A glutamine on one helix of the target, a DsrE/DsrF-like family protein from Bradyrhizobium, sits where both chains of an antibody Fv meet it. All structures and binding changes here come from computer prediction, not laboratory measurement.

Target sequence: MVYHLSDAKKVNFVLGSIQNHIDGVGGPEHVTIALVIHGPALKAFHRAHANPDISKRVGDFSKDGVELAACGNTMKAQNVTLTDLLPGFANAERGGVVRLAKLQAQGYLYLRP

Starting Fv: VH: EVQLVQSGAEVKKPGASVKVSCEASGYTFTSYLINWVRQATGQGPEWMGWMNPKSGITGYAQKFQGRVTLTGDTSISTAYMELSSLRSEDTAVYYCARQPLLRGGGPRLALDLWGRGTLVTVSS VL: DIVMTQSPSILSASVGDRVTITCRASQTVGYRLAWYQQKPAEAPKLLIYKASKLQSGVPSRFSGSGSGTEFTLTISSLQPDDFGIYYCQQKFLDDINFGQGTKVEIK

Predicted complex (target, then binder):
Amino acid sequence: MVYHLSDAKKVNFVLGSIQNHIDGVGGPEHVTIALVIHGPALKAFHRAHANPDISKRVGDFSKDGVELAACGNTMKAQNVTLTDLLPGFANAERGGVVRLAKLQAQGYLYLRP
Amino acid sequence: EVQLVQSGAEVKKPGASVKVSCEASGYTFTSYLINWVRQATGQGPEWMGWMNPKSGITGYAQKFQGRVTLTGDTSISTAYMELSSLRSEDTAVYYCARQPLLRGGGPRLALDLWGRGTLVTVSS
Amino acid sequence: DIVMTQSPSILSASVGDRVTITCRASQTVGYRLAWYQQKPAEAPKLLIYKASKLQSGVPSRFSGSGSGTEFTLTISSLQPDDFGIYYCQQKFLDDINFGQGTKVEIK
């Protein structure tokens, strides 16, 4: 499943939804998840701005094998590189929309909570 | 019977292009991704890219970006791999292999059915 | 790219031996790891997917374990049909990367 996050107000809700999905299937080995972040929501994942709860949850998702993709266009607009983001992110260099399309072409079900 | 049948061996000169075909039978062609993987003698497999036969959307390995083109023709359940600007280091066996869609059943994120391979020899 | 490093490169063993092959990833791949067997002049054959799931039709003497960066393929009792080259493969992001291979040969 691919989760699409762009609204800064929905960061905690989307992270919670991913955790509930993992728990509901009995662990991370039973599900394949990607999180694609673009727009204002990405700022919550800057090292300089991330609160400890977000930092911990992102670290746990990375260890669980969740793909964490940041939109390259948003990174440029916010003047950040991968080293400015929490550990575990990949750069969707051609944009978040292109990454969402490629994930869905591989059979990911799309969800925008 | 579920299988991928590839076109025959090719001999090419440097600078030429090659197009290898891969015909699917015994399963629904549009329900799986087709991946292309090559293997030079004595080497491990090297992934080249994937293609969704229904949508035509592709993902290419960075090493082959700009030289490889993956296509398909759903009317004959056939995938194609074209590699341009051939060099001697492109000499290898080229495999097509299917990958279950994540929505489907089967061994996800893996290549569960392989063609027998197509030897491409690049020599002057 | 994620570099997949297998050890050993060559493993000499006798029929009936328990053999273990290790695969290490340069960064986490979670559980997104598969194992393949390749015999001379053949295409690779899928053995294990998602680190530990046995592919249909594969004998139960094959098992996989691990997560993150370190994975193990085990053959509990080596059979004559099991000699060949074994590869690990990851698909954590869009890319697929294979290990360099481990040859299992007759001692």

Numbering runs sequentially along each chain rather than by an antibody scheme. That glutamine is the target's Gln106. Each step modifies the reference, meaning the best design so far.

## Step 1

If the binder carried heavy-chain L102V, would its predicted binding get stronger?

Result: Yes, it would, and this becomes the reference. In CDR-H3, valine keeps leucine's backbone hydrogen bond to target Gln106 and its contacts with Thr32 and Tyr108, while its packing shifts from Gly107 to Gln106. The shorter, branched side chain may fit more snugly. Light-chain Arg32 also gains a salt bridge to target Glu67.

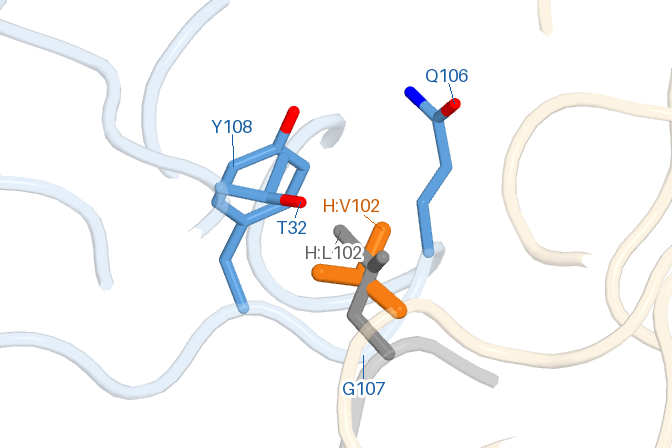
Heavy-chain L102V (old side chain gray, new orange) beside target Thr32, Gln106, Gly107 and Tyr108 (blue). Dashes in these pictures mark polar contacts in a single prediction; the text counts only contacts that most of the models share.

## Step 2

Would heavy-chain W50F + light-chain F92Y bind better or worse than the reference?

Result: Far worse, by prediction, with no reliable binding arrangement. In the reference, heavy-chain Trp50 covers target Lys102, Ala105 and Gln106, and light-chain Phe92 meets Val66 and Glu67. Either substitution could be responsible.

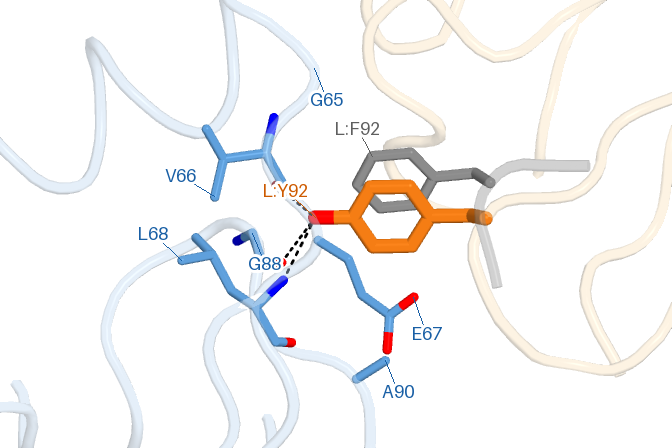
Light-chain F92Y near target Val66, Glu67 and Gly88.

## Step 3

Judge heavy-chain W50I: does predicted binding drop?

Result: Yes, steeply, and the complex cannot be placed with confidence. Neither isoleucine nor phenylalanine matches tryptophan's broad face, which this CDR-H2 position probably needs against the target helix.

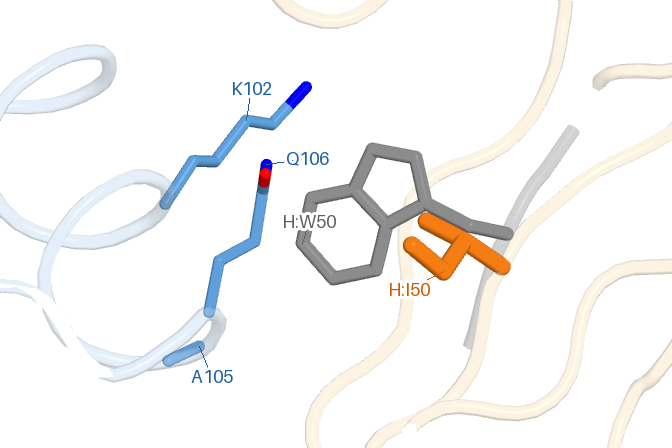
Heavy-chain W50I beside target Lys102, Ala105 and Gln106.

## Step 4

Does light-chain L93F make this a weaker binder?

Result: Not weaker, just about equivalent in the model, so the reference stays. In CDR-L3, phenylalanine lies against target Glu67 and Ala90 as leucine does, finding no new partners.

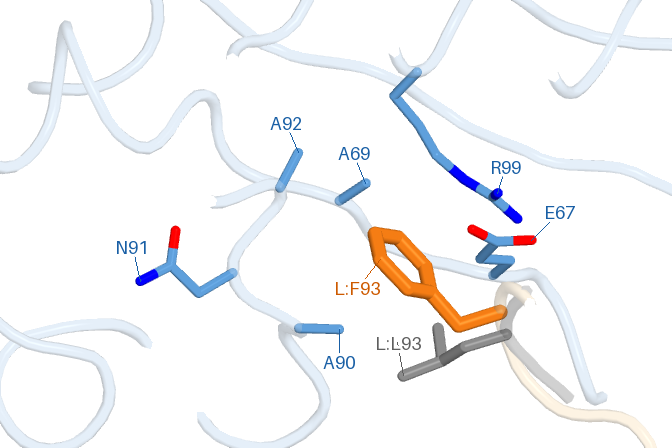
Light-chain L93F near target Glu67 and Ala90.

## Step 5

True or false: heavy-chain N52L + T58L + V102L weakens predicted binding.

Result: True, and by a lot. Heavy-chain Leu52 touches target Ala105 but cannot make asparagine's hydrogen bond to its backbone. Position 58 only grazes target Lys102 either way, and V102L undoes step 1. Light-chain Asp94 trades its bond to target Gln106 for a salt bridge to Lys102. The blame may be shared.

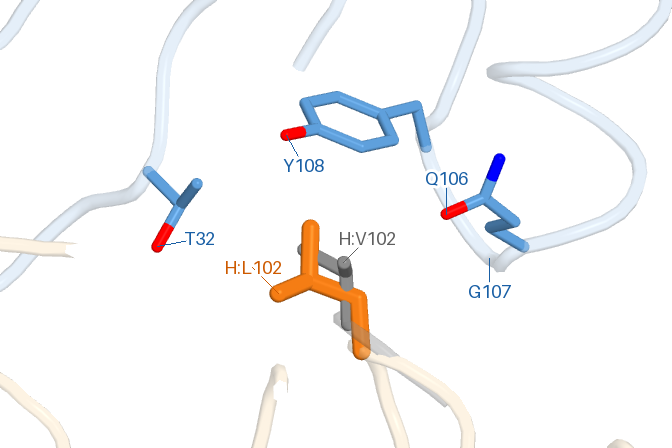
Heavy-chain V102L among target Thr32, Gln106, Gly107 and Tyr108.

## Step 6

With heavy-chain L33H + N52W + V102Q, would predicted binding get stronger?

Result: No, it would weaken greatly, leaving no dependable model of the complex. Polar side chains replace heavy-chain Leu33 and Val102, both neighbors of target Gln106, and a bulky ring replaces Asn52, which bonds to Ala105. Any of these could disturb the fit.

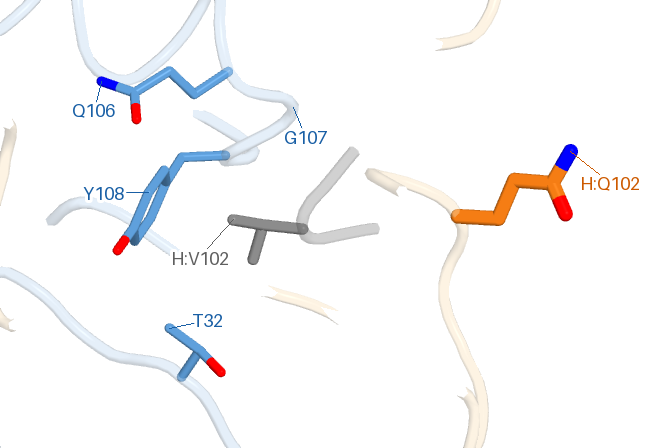
Heavy-chain V102Q, overlaid on the reference pose, with target Thr32, Gln106 and Tyr108.

## Step 7

Would heavy-chain L33F + I57V + light-chain D94S bind better or worse than the reference?

Result: Much worse in the prediction, and its placement is uncertain. The heavy-chain substitutions add bulk beside target Gln106 and trim it beside Ala105. Serine lacks the charge for light-chain Asp94's salt bridge to target Arg99. Their effects cannot be separated.

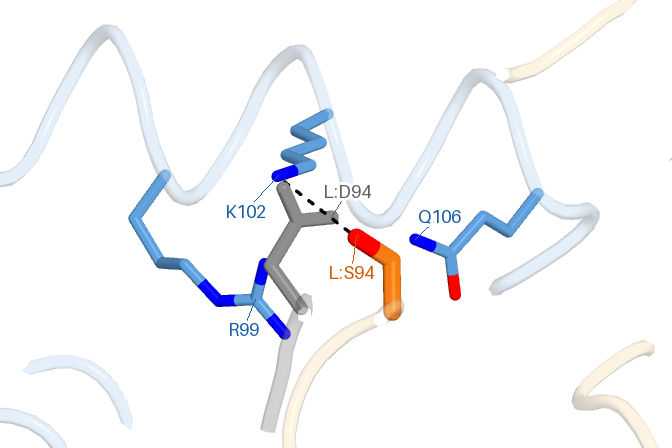
Light-chain D94S near target Arg99, Lys102 and Gln106.

## Step 8

Judge light-chain Y31F: does predicted binding drop?

Result: No, it holds steady, and the reference is unchanged. This CDR-L1 tyrosine only brushes target Pro28, Lys63 and Asp64, while phenylalanine rests against Asp64. The hydroxyl appears dispensable.

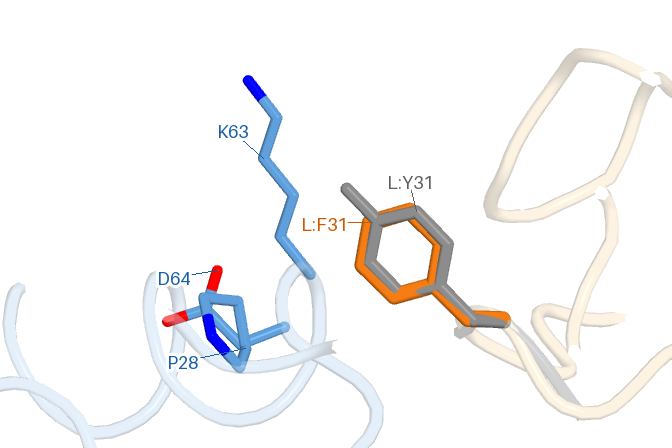
Light-chain Y31F near target Pro28, Lys63 and Asp64.

## Step 9

Is heavy-chain R108P + light-chain F92Y + L93F a weaker binder?

Result: Not weaker; it is predicted to be far stronger and becomes the reference. Light-chain Tyr92 adds hydrogen bonds to the target backbone at Val66 and Gly88, and Phe93 now also reaches Ala92 and Arg99. Heavy-chain Pro108, like arginine, hardly meets target Thr32, but may stiffen CDR-H3. The gain comes despite losses, including the salt bridge from step 1. L93F alone is neutral, so the credit goes to the combination.

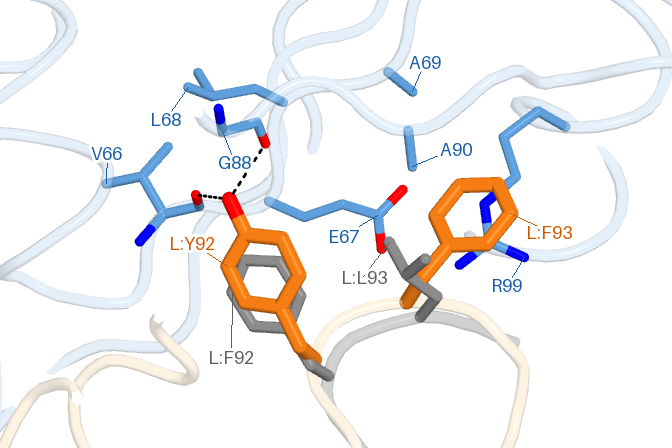
Light-chain F92Y + L93F with target Val66, Glu67, Gly88, Ala90 and Arg99.

## Step 10

True or false: heavy-chain R103Y weakens predicted binding.

Result: False; it barely shifts, and the reference stands. Arginine lies along target Leu109, whereas tyrosine leans on Thr32 and hydrogen-bonds to the backbone of Met1 and Thr32. The exchange seems roughly even.

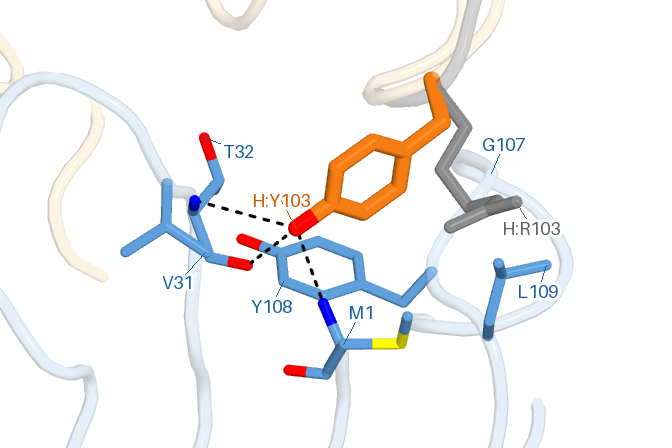
Heavy-chain R103Y near target Met1, Thr32 and Leu109.

## Step 11

If the binder carried heavy-chain R103F + light-chain T28S, would predicted binding get stronger?

Result: No, it would weaken instead. Heavy-chain Phe103 keeps target Leu109 and gains a backbone bond to Gly107, but has no hydroxyl to offer. Light-chain Ser28 still bonds to target Ser62 but loses threonine's packing there. Either change could explain the decline.

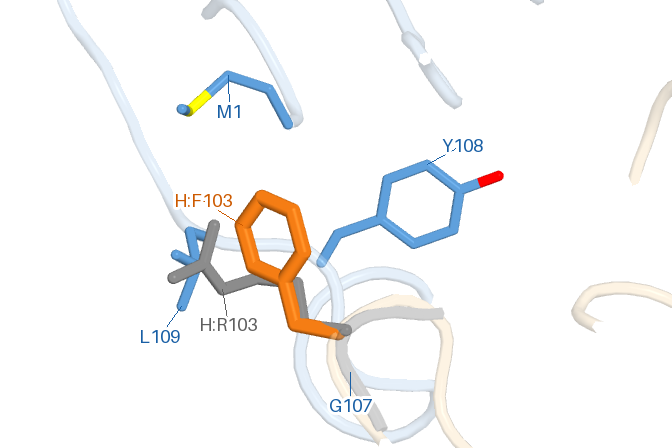
Heavy-chain R103F beside target Gly107 and Leu109.

## Step 12

Would heavy-chain S55W + light-chain R32M bind better or worse than the reference?

Result: Worse, the model predicts. Heavy-chain Trp55 settles against target Ala105, which serine scarcely reaches. Light-chain Met32 touches target Thr32 but gives up arginine's hydrogen bonds to Tyr108 and the backbone of Ile33 and Gly65. Leaving those groups without this polar partner may be the cost, though S55W is not tested separately.

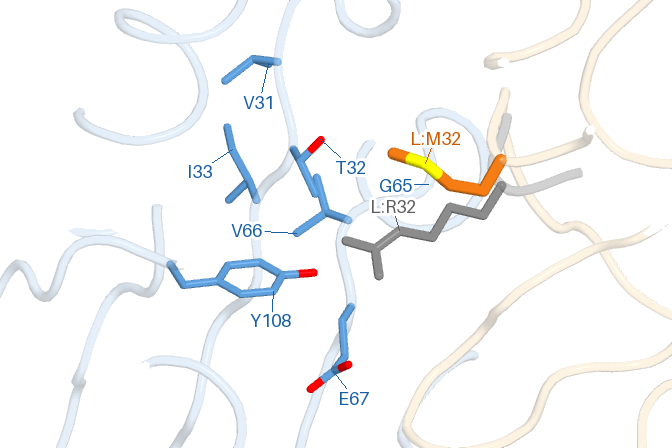
Light-chain R32M among target Thr32, Ile33, Gly65 and Tyr108.

## Step 13

Judge heavy-chain R103Y + light-chain R32N: does predicted binding drop?

Result: No, it climbs, making this the reference. Light-chain Asn32 keeps only the bond to target Gly65. Heavy-chain Tyr103 bonds to the backbone as in step 10, but now nestles against target Met1, Tyr108 and Leu109. Light-chain Lys53 and Lys91 gain bonds to target Glu29 and Gln106. Since R103Y alone is neutral, R32N makes the difference in this pairing, perhaps by leaving the tyrosine room to settle.

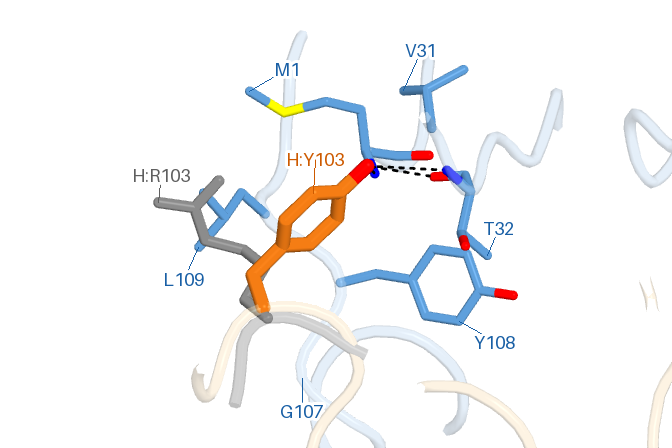
Heavy-chain R103Y with target Met1, Thr32, Tyr108 and Leu109.

## Step 14

Does heavy-chain I57L + Y103F + light-chain N32K make a weaker binder?

Result: Yes, a much weaker one by prediction. Heavy-chain Leu57 and light-chain Lys32 preserve their contacts with target Ala105 and Gly65. Heavy-chain Phe103 retains the ring's packing but loses the bonds to target Met1 and Thr32, and light-chain Tyr92 loses its bond to Gly88. The missing hydroxyl at heavy-chain 103 is a plausible cause, though not an isolated one.

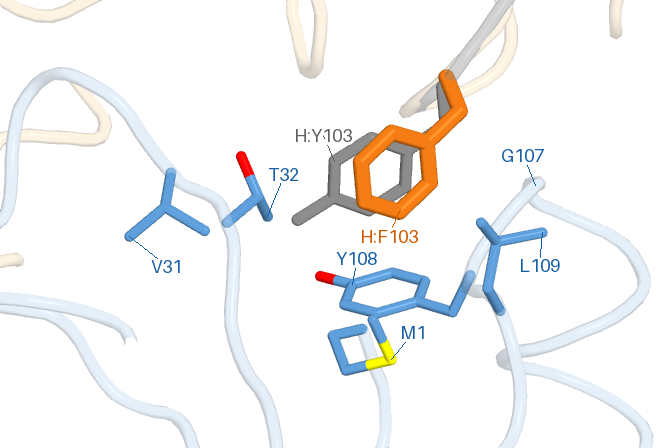
Heavy-chain Y103F with target Met1, Thr32, Tyr108 and Leu109.

## Step 15

True or false: heavy-chain I57V + Y103K + light-chain D94G weakens predicted binding.

Result: True, it becomes weaker. Heavy-chain Val57 still meets target Ala105, while Lys103 reaches Gly107 and Leu109 but abandons Met1, Thr32 and Tyr108. Light-chain Gly94 cannot form the salt bridge to target Arg99. Both losses may contribute.

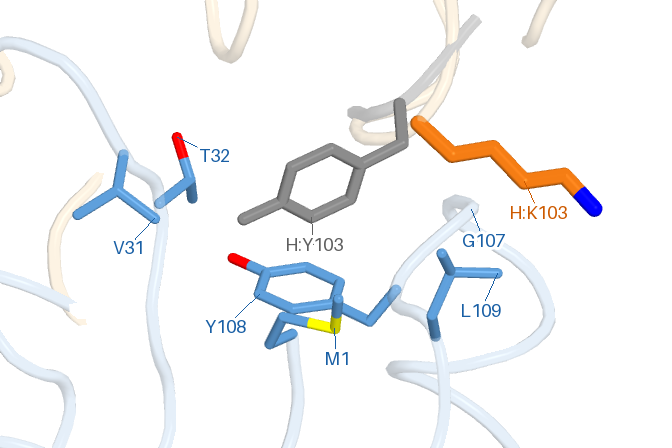
Heavy-chain Y103K near target Met1, Gly107 and Leu109.

## Step 16

With heavy-chain P108S, would predicted binding get stronger?

Result: No, it would weaken, so proline stays. Both residues only skim target Thr32, and contacts do not explain the drop. Proline's restricted backbone may help hold CDR-H3 in shape.

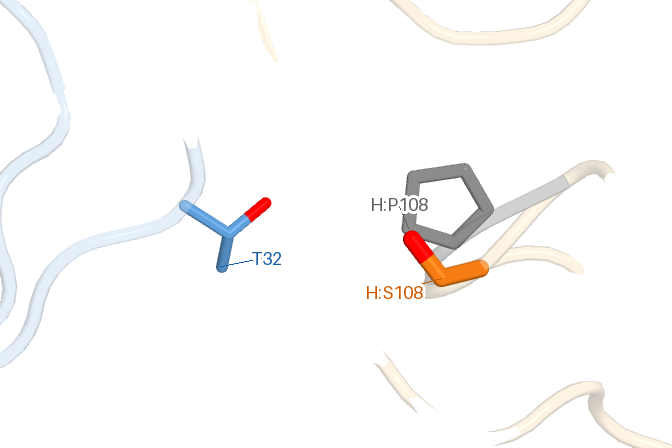
Heavy-chain P108S near target Thr32.

## What the target wants

The best design comes from step 13 and carries heavy-chain L102V + R103Y + R108P and light-chain R32N + F92Y + L93F. Its interface is modelled with confidence, and it is predicted to bind far better than the starting Fv.

Final Fv: VH: EVQLVQSGAEVKKPGASVKVSCEASGYTFTSYLINWVRQATGQGPEWMGWMNPKSGITGYAQKFQGRVTLTGDTSISTAYMELSSLRSEDTAVYYCARQPLVYGGGPPLALDLWGRGTLVTVSS VL: DIVMTQSPSILSASVGDRVTITCRASQTVGYNLAWYQQKPAEAPKLLIYKASKLQSGVPSRFSGSGSGTEFTLTISSLQPDDFGIYYCQQKYFDDINFGQGTKVEIK

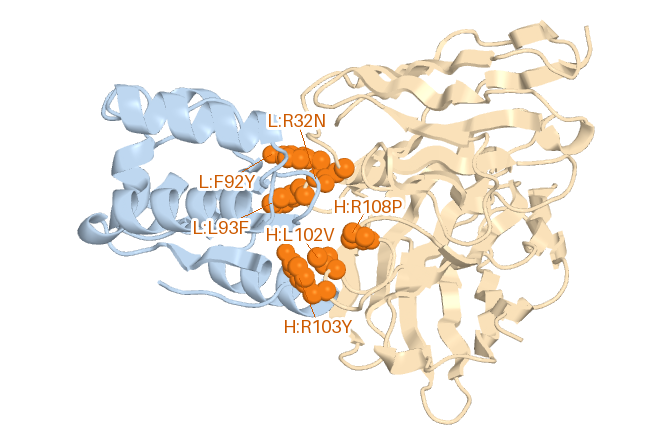
The final complex, with the target pale blue, the binder pale orange and side chains that differ from the start as orange spheres.

Around target Ala105 and Gln106, the predictions favor broad heavy-chain Trp50 and compact Val102, with Leu33 and hydrogen-bonding Asn52 retained. Proline suits heavy-chain 108 despite minimal contact.

The target's accessible backbone appears to favor polar partners: heavy-chain Tyr103 at Met1 and Thr32, paired with short light-chain Asn32 at Gly65, and light-chain Tyr92 at Gly88. Near target Arg99, the favored design places aromatic light-chain Phe93 and acidic Asp94. Light-chain 31 tolerates either tyrosine or phenylalanine.

The clearest changes to avoid are shrinking heavy-chain Trp50 and replacing Pro108 with serine. The predictions also discourage phenylalanine or lysine at heavy-chain 103, methionine or lysine at light-chain 32, and loss of the light-chain Asp94 charge, although each is tested only alongside other substitutions.